# Nanobody mutations against orotate phosphoribosyltransferase

Target, orotate phosphoribosyltransferase from a Crocinitomicaceae bacterium: MLKINSDKVHAKVNLKKVHEFLDDLNNYKYLFPKNKISNWESTTSSCSLKIQQLYTIDLIKISSTPNSIILKSGDKTSFKFDMQIDLENTDSDLTTAQISCQVDLNPALKMMVSKPLNELFNYMANRIEKAILSDELD

Starting nanobody (VHH): QVQLVESGGGLVQAGGSLRLSCAASGIIVSRVRMAWYRQDPGKQRALVARIYAHSYTEYDDSVKGRFTISRDNAKNTVHLQMNSLKPEDTAVYYCNAYRASEKRDYWGQGTQVTVSS

Computed backbone of the complex, before any changes:
Amino acid sequence: MLKINSDKVHAKVNLKKVHEFLDDLNNYKYLFPKNKISNWESTTSSCSLKIQQLYTIDLIKISSTPNSIILKSGDKTSFKFDMQIDLENTDSDLTTAQISCQVDLNPALKMMVSKPLNELFNYMANRIEKAILSDELD
Amino acid sequence: QVQLVESGGGLVQAGGSLRLSCAASGIIVSRVRMAWYRQDPGKQRALVARIYAHSYTEYDDSVKGRFTISRDNAKNTVHLQMNSLKPEDTAVYYCNAYRASEKRDYWGQGTQVTVSS
Repeated sequence: MLKINSDKVHAKVNLKKVHEFLDDLNNYKYLFPKNKISNWESTTSSCSLKIQQLYTIDLIKISSTPNSIILKSGDKTSFKFDMQIDLENTDSDLTTAQISCQVDLNPALKMMVSKPLNELFNYMANRIEKAILSDELD
Repeated sequence: QVQLVESGGGLVQAGGSLRLSCAASGIIVSRVRMAWYRQDPGKQRALVARIYAHSYTEYDDSVKGRFTISRDNAKNTVHLQMNSLKPEDTAVYYCNAYRASEKRDYWGQGTQVTVSS
């Protein structure tokens, strides 16, 4: 079992607005490294993409509370995982966010993917404020 | 050519309402950051309200709860609904669009809002 947590990031956006942004999986397109993804498809409750033209990833929103969004891998993903985004109100206009993931992998794969996945989740967490406060859509 | 044309300003009594409109051409309001600024004589323009490309909004503290920025994407227009107006809201109001790909701001001509007691 590989467990990955992103760094805790602090977004200068109130918690309700951060949650509203993350509760719509159409918005997750803006959290991924744009030059490393392709074949994006999404709805409010699901998304799929191809990372570095190799891995197909499905995300399905399972449940949502004001402080948490719980997701899991879909049928198209080559390995099963659970993912969670936790939100904490630090101040009226400051939200702390952290992305967590659990993946069941054999030890060899665990060693190979642990660092890249941690880097991806840190990238995504750090994108939250920038995506919400975006000046222009691509 | 980007063009922003404000309308809807005028004279109103305190406690009243106005709706400012900014019709845009040459830029798509739903894809860029839009804002309303105000200018008092002899001062720099000050932010009143902003709407980001993903529709997150920010307001100056003095107008929170009274003013609302919104977009009408079908008409390529941005609005500022100004409720519970006060004499201190008297100013020239400017529409602003920011095109990040050019690192350039575009401005309208301004519309006068005057609130009498």

The site comprised the target's helical residues Lys17, Phe21, Asn27, Tyr30 and Ala131 to Leu133, and its loop residues Val13 and Ser134 to Asp138. Numbering runs sequentially along each chain, without an antibody scheme, and residues are the binder's unless assigned to the target. All structures and binding outcomes here were computed, not measured. Each mutant was compared with its parent, the best design at that point.

## 1. Y52G and H54F

Introducing Y52G and H54F gave looser predicted binding. CDR2 lost an aromatic ring at 52 and gained a more hydrophobic one at 54. Neither the starting design nor this mutant was placed reliably on the target, so contacts could not explain the result.

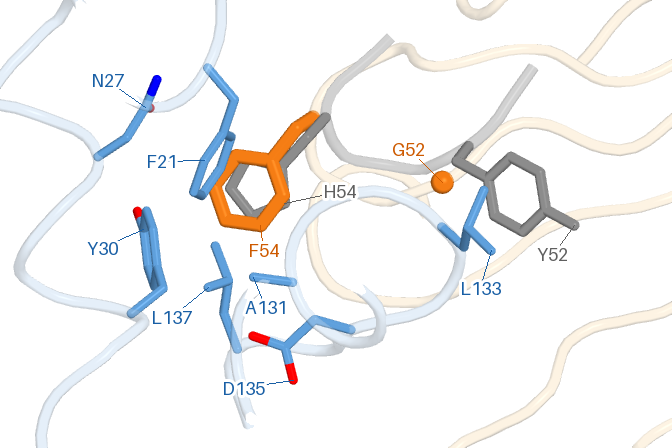
Y52G and H54F near target Phe21, Tyr30 and Asp135, with old side chains gray, new ones orange and target residues blue. Each close-up shows one of several predicted models, with close polar atoms joined by dashes; the description keeps to bonds found in a majority of the models.

## 2. Y52L and S101R

For Y52L and S101R versus the parent, the predicted advantage went to the parent. An aliphatic side chain replaced the CDR2 tyrosine and CDR3 gained a positive charge, but the binding geometry stayed uncertain.

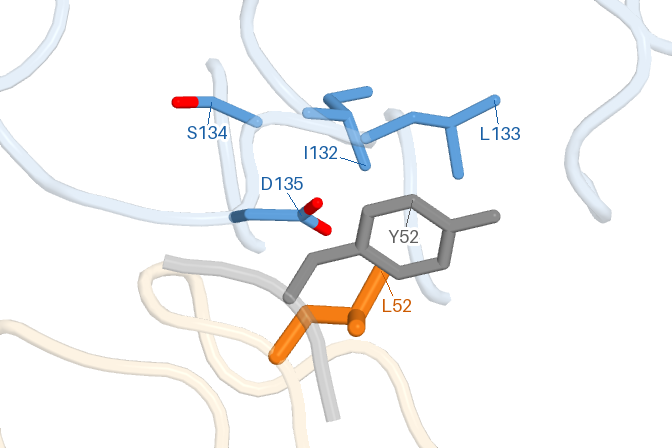
Y52L with target Ile132 to Asp135.

## 3. Y52W and A53F

With Y52W and A53F on the binder, computed affinity decreased relative to the parent. Enlarging these neighbouring CDR2 side chains added aromatic surface without producing a well-defined interface.

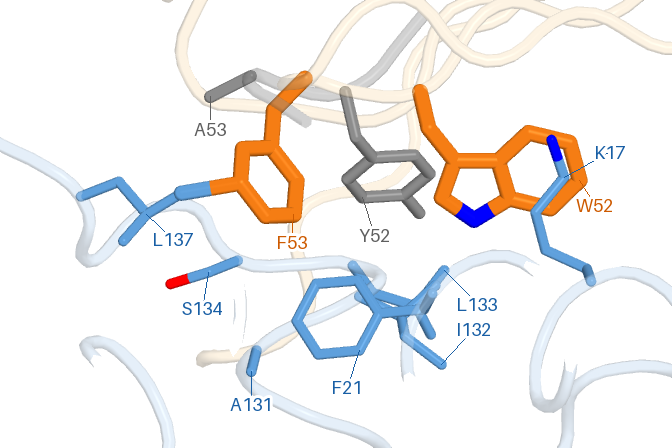
Y52W and A53F with target Phe21, Leu133 and Leu137.

## 4. A100N and S101R

The A100N and S101R substitutions reduced predicted affinity for the target. Small CDR3 residues gave way to an amide and a long cation, with no dependable contacts to interpret.

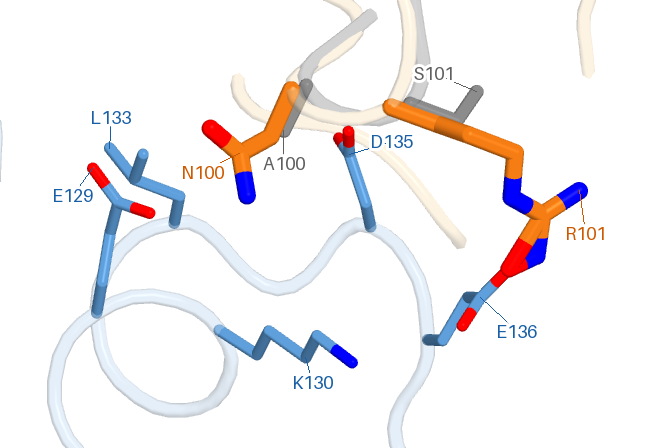
A100N and S101R with target Asp135 and Glu136, the parent overlaid on the mutant's pose.

## 5. A53I and H54I

Modelled binding with A53I and H54I worsened. Branched hydrophobic side chains made CDR2 greasier, yet the nanobody's position remained unresolved.

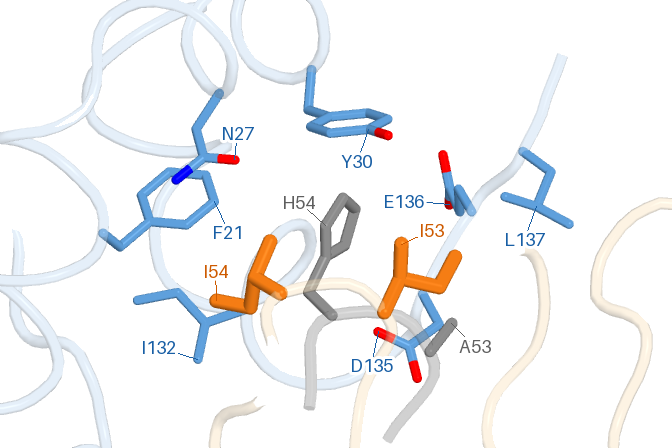
A53I and H54I with target Phe21, Tyr30 and Leu137.

## 6. R31S and Y52I

When R31S and Y52I were introduced, predicted binding loosened. CDR1 lost a positive charge and CDR2 traded a phenol for a branched hydrocarbon. The complex was too uncertain to show which mattered.

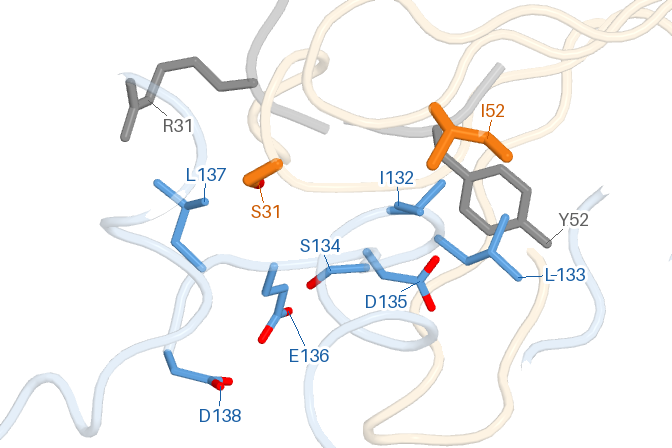
R31S and Y52I with target Ile132 to Asp138.

## 7. R31D and Y52S

Setting R31D and Y52S against the parent, the binding prediction favored the parent. The mutations reversed a CDR1 charge and left a small hydroxyl side chain at 52. No trustworthy arrangement emerged.

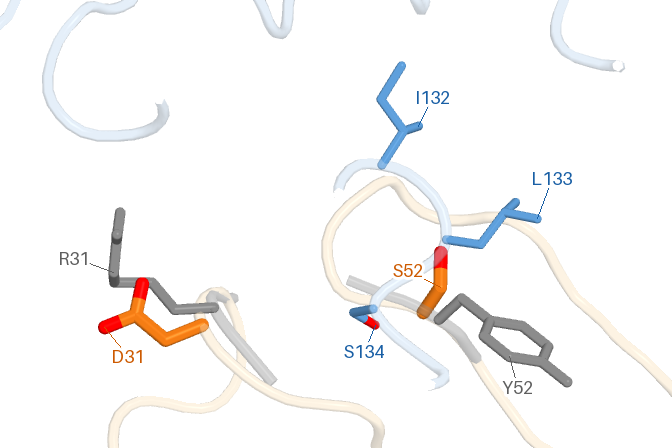
R31D and Y52S with target Ile132 to Ser134, the parent overlaid on the mutant's pose.

## 8. A100Y and S101G

The mutant carrying A100Y and S101G had lower computed affinity than the parent. CDR3 gained a bulky ring beside a flexible glycine, but its contacts could not be assigned.

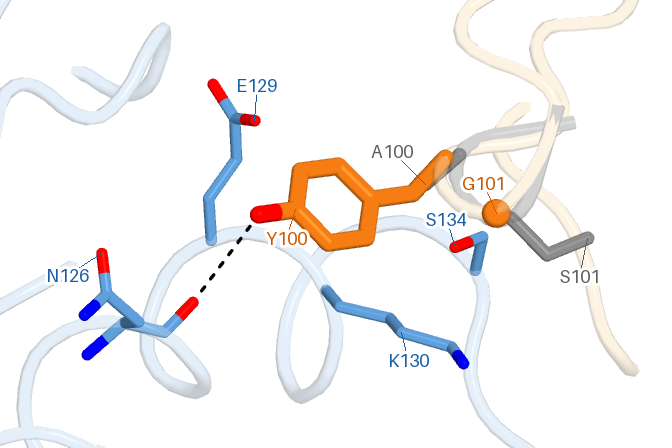
A100Y and S101G with target Glu129, Lys130 and Ser134, the parent overlaid on the mutant's pose.

## 9. Y52K and Y56G

The Y52K and Y56G substitutions lowered modelled affinity. CDR2 gave up both tyrosine rings and gained a positive charge, and how it met the target remained unclear.

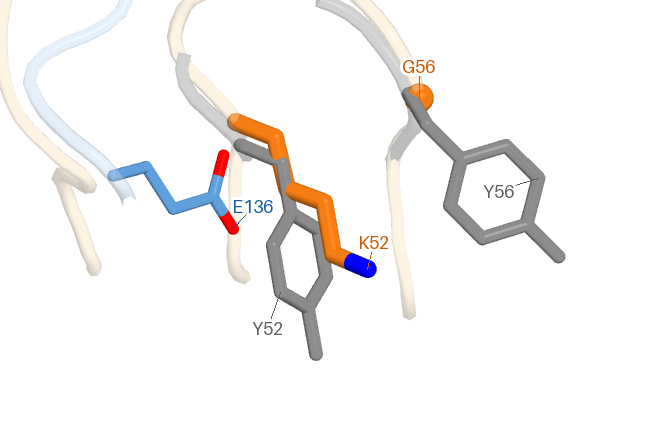
Y52K and Y56G with target Glu136, the parent overlaid on the mutant's pose.

## 10. S30Q and R33P

Binding with S30Q and R33P was predicted to worsen. In CDR1, glutamine lengthened a polar side chain, while proline removed a charge and a backbone NH. No reliable structure linked either change to the outcome.

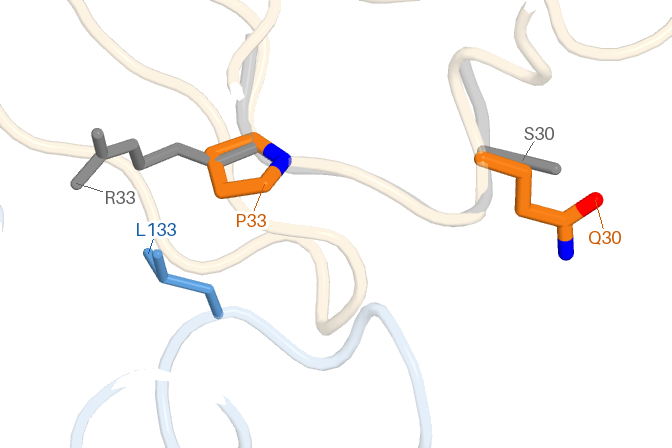
S30Q and R33P with target Leu133, the parent overlaid on the mutant's pose.

## 11. S30Y and S101Y

Introducing S30Y and S101Y led to looser computed binding. Large phenols replaced small hydroxyl side chains in CDR1 and CDR3 without settling the nanobody's placement. The starting design remained the parent.

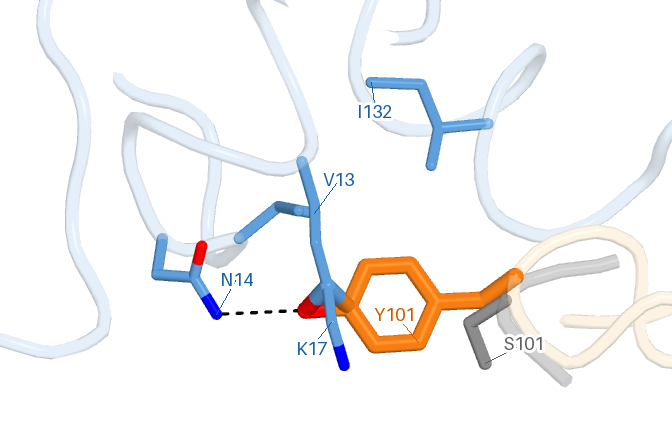
S101Y with target Val13, Lys17 and Ile132, the parent overlaid on the mutant's pose.

## 12. Y52R and H54F

For Y52R and H54F versus the parent, the predicted advantage went to the mutant, which became the new parent. The interface was now well defined. Arg52 formed a salt bridge with target Asp135, lay against target Leu133 and hydrogen-bonded to that leucine's backbone. Phe54 nestled among target Phe21, Asn27, Tyr30, Ala131, Ser134 and Leu137, a largely hydrophobic patch.

Mutant 1 differed from this one only at 52, so arginine outperformed glycine when Phe54 was present. Its guanidinium probably helped by engaging a carboxylate and a backbone carbonyl together. Lysine had been tried only alongside Y56G, leaving open whether charge alone sufficed. The contribution of H54F was not isolated.

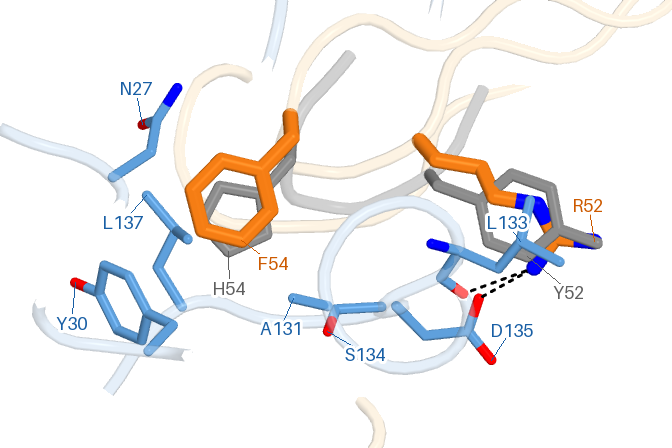
Y52R and H54F with target Tyr30, Leu133, Asp135 and Leu137.

## 13. Y98E and S101R

With Y98E and S101R on the binder, predicted affinity fell far below the parent's. In the parent's CDR3, Tyr98 rested against target Asp135, and Ser101 made backbone and side-chain hydrogen bonds with target Glu136. The mutant could no longer be placed reliably. Glu98 may have repelled this acidic stretch, or Arg101 may have been too long to replace serine's bonding.

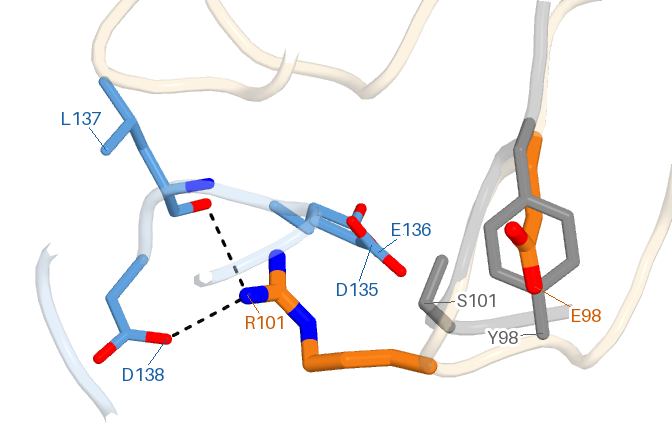
Y98E and S101R with target Asp135 to Asp138.

## 14. T57P and S101K

The T57P and S101K substitutions sharply reduced computed affinity, and the parent was kept. Thr57 in CDR2 had made no persistent target contact, whereas Ser101 had hydrogen-bonded to target Glu136. The mutant's interface was ill-defined. Lysine may have disrupted that bonding despite its complementary charge, or proline may have distorted CDR2.

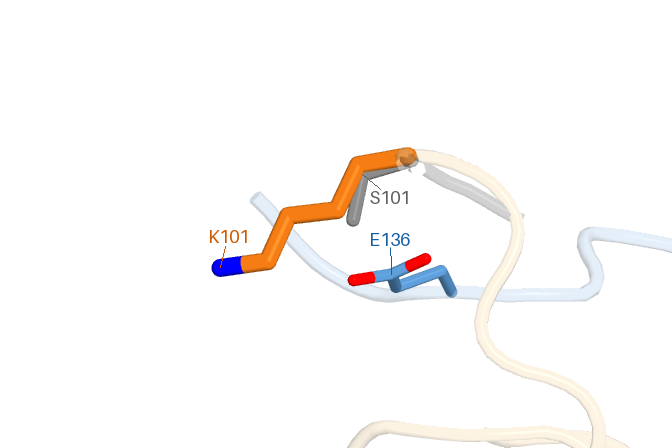
S101K with target Glu136, the mutant overlaid on the parent's pose.

## 15. I28T and A53P

Predicted binding with I28T and A53P improved greatly, and both were carried forward. Position 28 in CDR1 made no lasting target contact before or after. Ala53 had touched target Glu136 and Leu137 and shared a backbone-to-backbone hydrogen bond with target Ser134. Pro53 lost that bond but lay along target Asp135, Glu136 and Leu137.

The proline ring may have stiffened CDR2 in a shape that fitted the target loop, outweighing the lost bond. An indirect contribution from Thr28 could not be excluded.

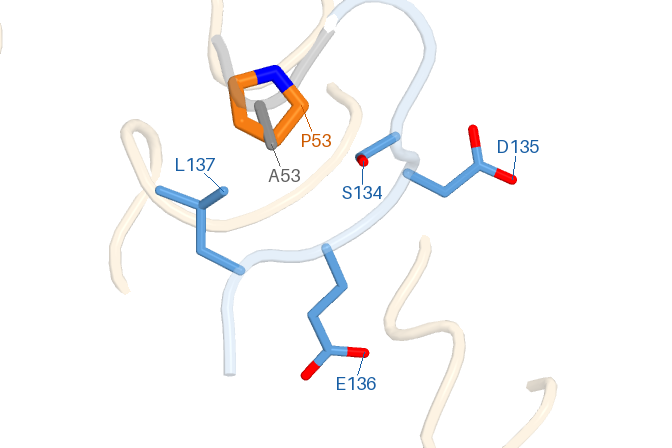
A53P with target Ser134 to Leu137.

## 16. S30P and F54L

Introducing S30P and F54L gave tighter predicted binding, and both were kept. Pro30 in CDR1 only grazed target Leu137, as serine had. Leu54 retained phenylalanine's contacts with target Phe21, Tyr30, Ala131 and Leu137 but no longer reached the polar target Asn27. Leucine may have fitted the hydrophobic patch more comfortably, or proline may have steadied CDR1; the effects were not separated.

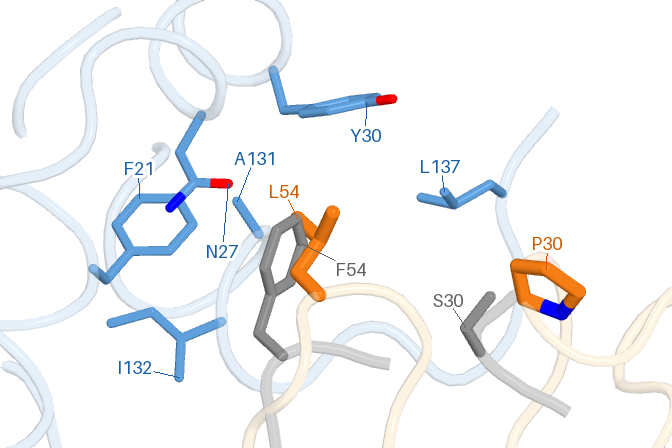
S30P and F54L with target Phe21, Asn27, Tyr30 and Leu137.

## The best design

Mutant 16 was the best overall, with far better predicted binding than the start and a confidently modelled interface. Relative to the start, it carried I28T, S30P, Y52R, A53P and H54L.

Final sequence: QVQLVESGGGLVQAGGSLRLSCAASGITVPRVRMAWYRQDPGKQRALVARIRPLSYTEYDDSVKGRFTISRDNAKNTVHLQMNSLKPEDTAVYYCNAYRASEKRDYWGQGTQVTVSS

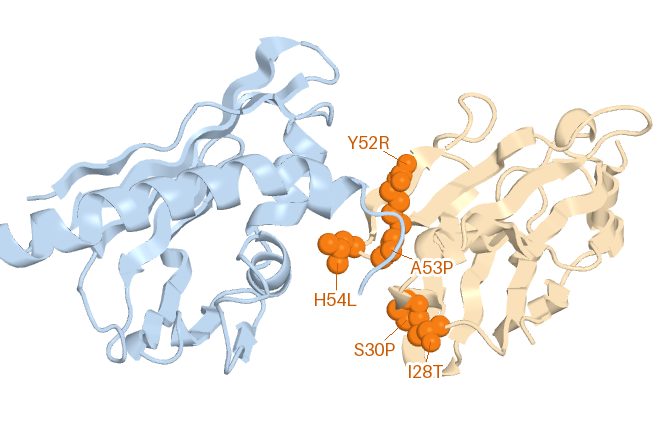
The final complex, with the target pale blue, the binder pale orange and side chains that differ from the start as orange spheres.

## What this target wants from a binder

The predictions favored a binder that gripped target Leu133 to Leu137 and covered the adjacent hydrophobic patch. In CDR2, that meant arginine at 52 to pair with target Asp135, a compact proline at 53 against the target loop, and a hydrophobic residue such as leucine at 54. Tyr56 supplied an aromatic surface against target Val13, Lys17, Ile132 and Leu133.

Other unchanged residues completed the modelled interface. In CDR1, Arg31 and Arg33 made backbone-to-backbone hydrogen bonds with target Leu137 and Asp135 respectively, Arg33 added a salt bridge to that aspartate, and Val32 touched target Glu136. In CDR3, the Tyr98 ring met target Asp135, while the small Ala100 and Ser101 hydrogen-bonded to target Glu136, the alanine through its backbone.

The predictions disfavored mutants with long cations at 101, an acid at 98, proline at 33 or 57, glycine at 56, or replacements of Arg31. Arginine was the only substitution at 52 found in an improved mutant. Because every mutation came in a pair, these cautions applied to combinations rather than to single residues.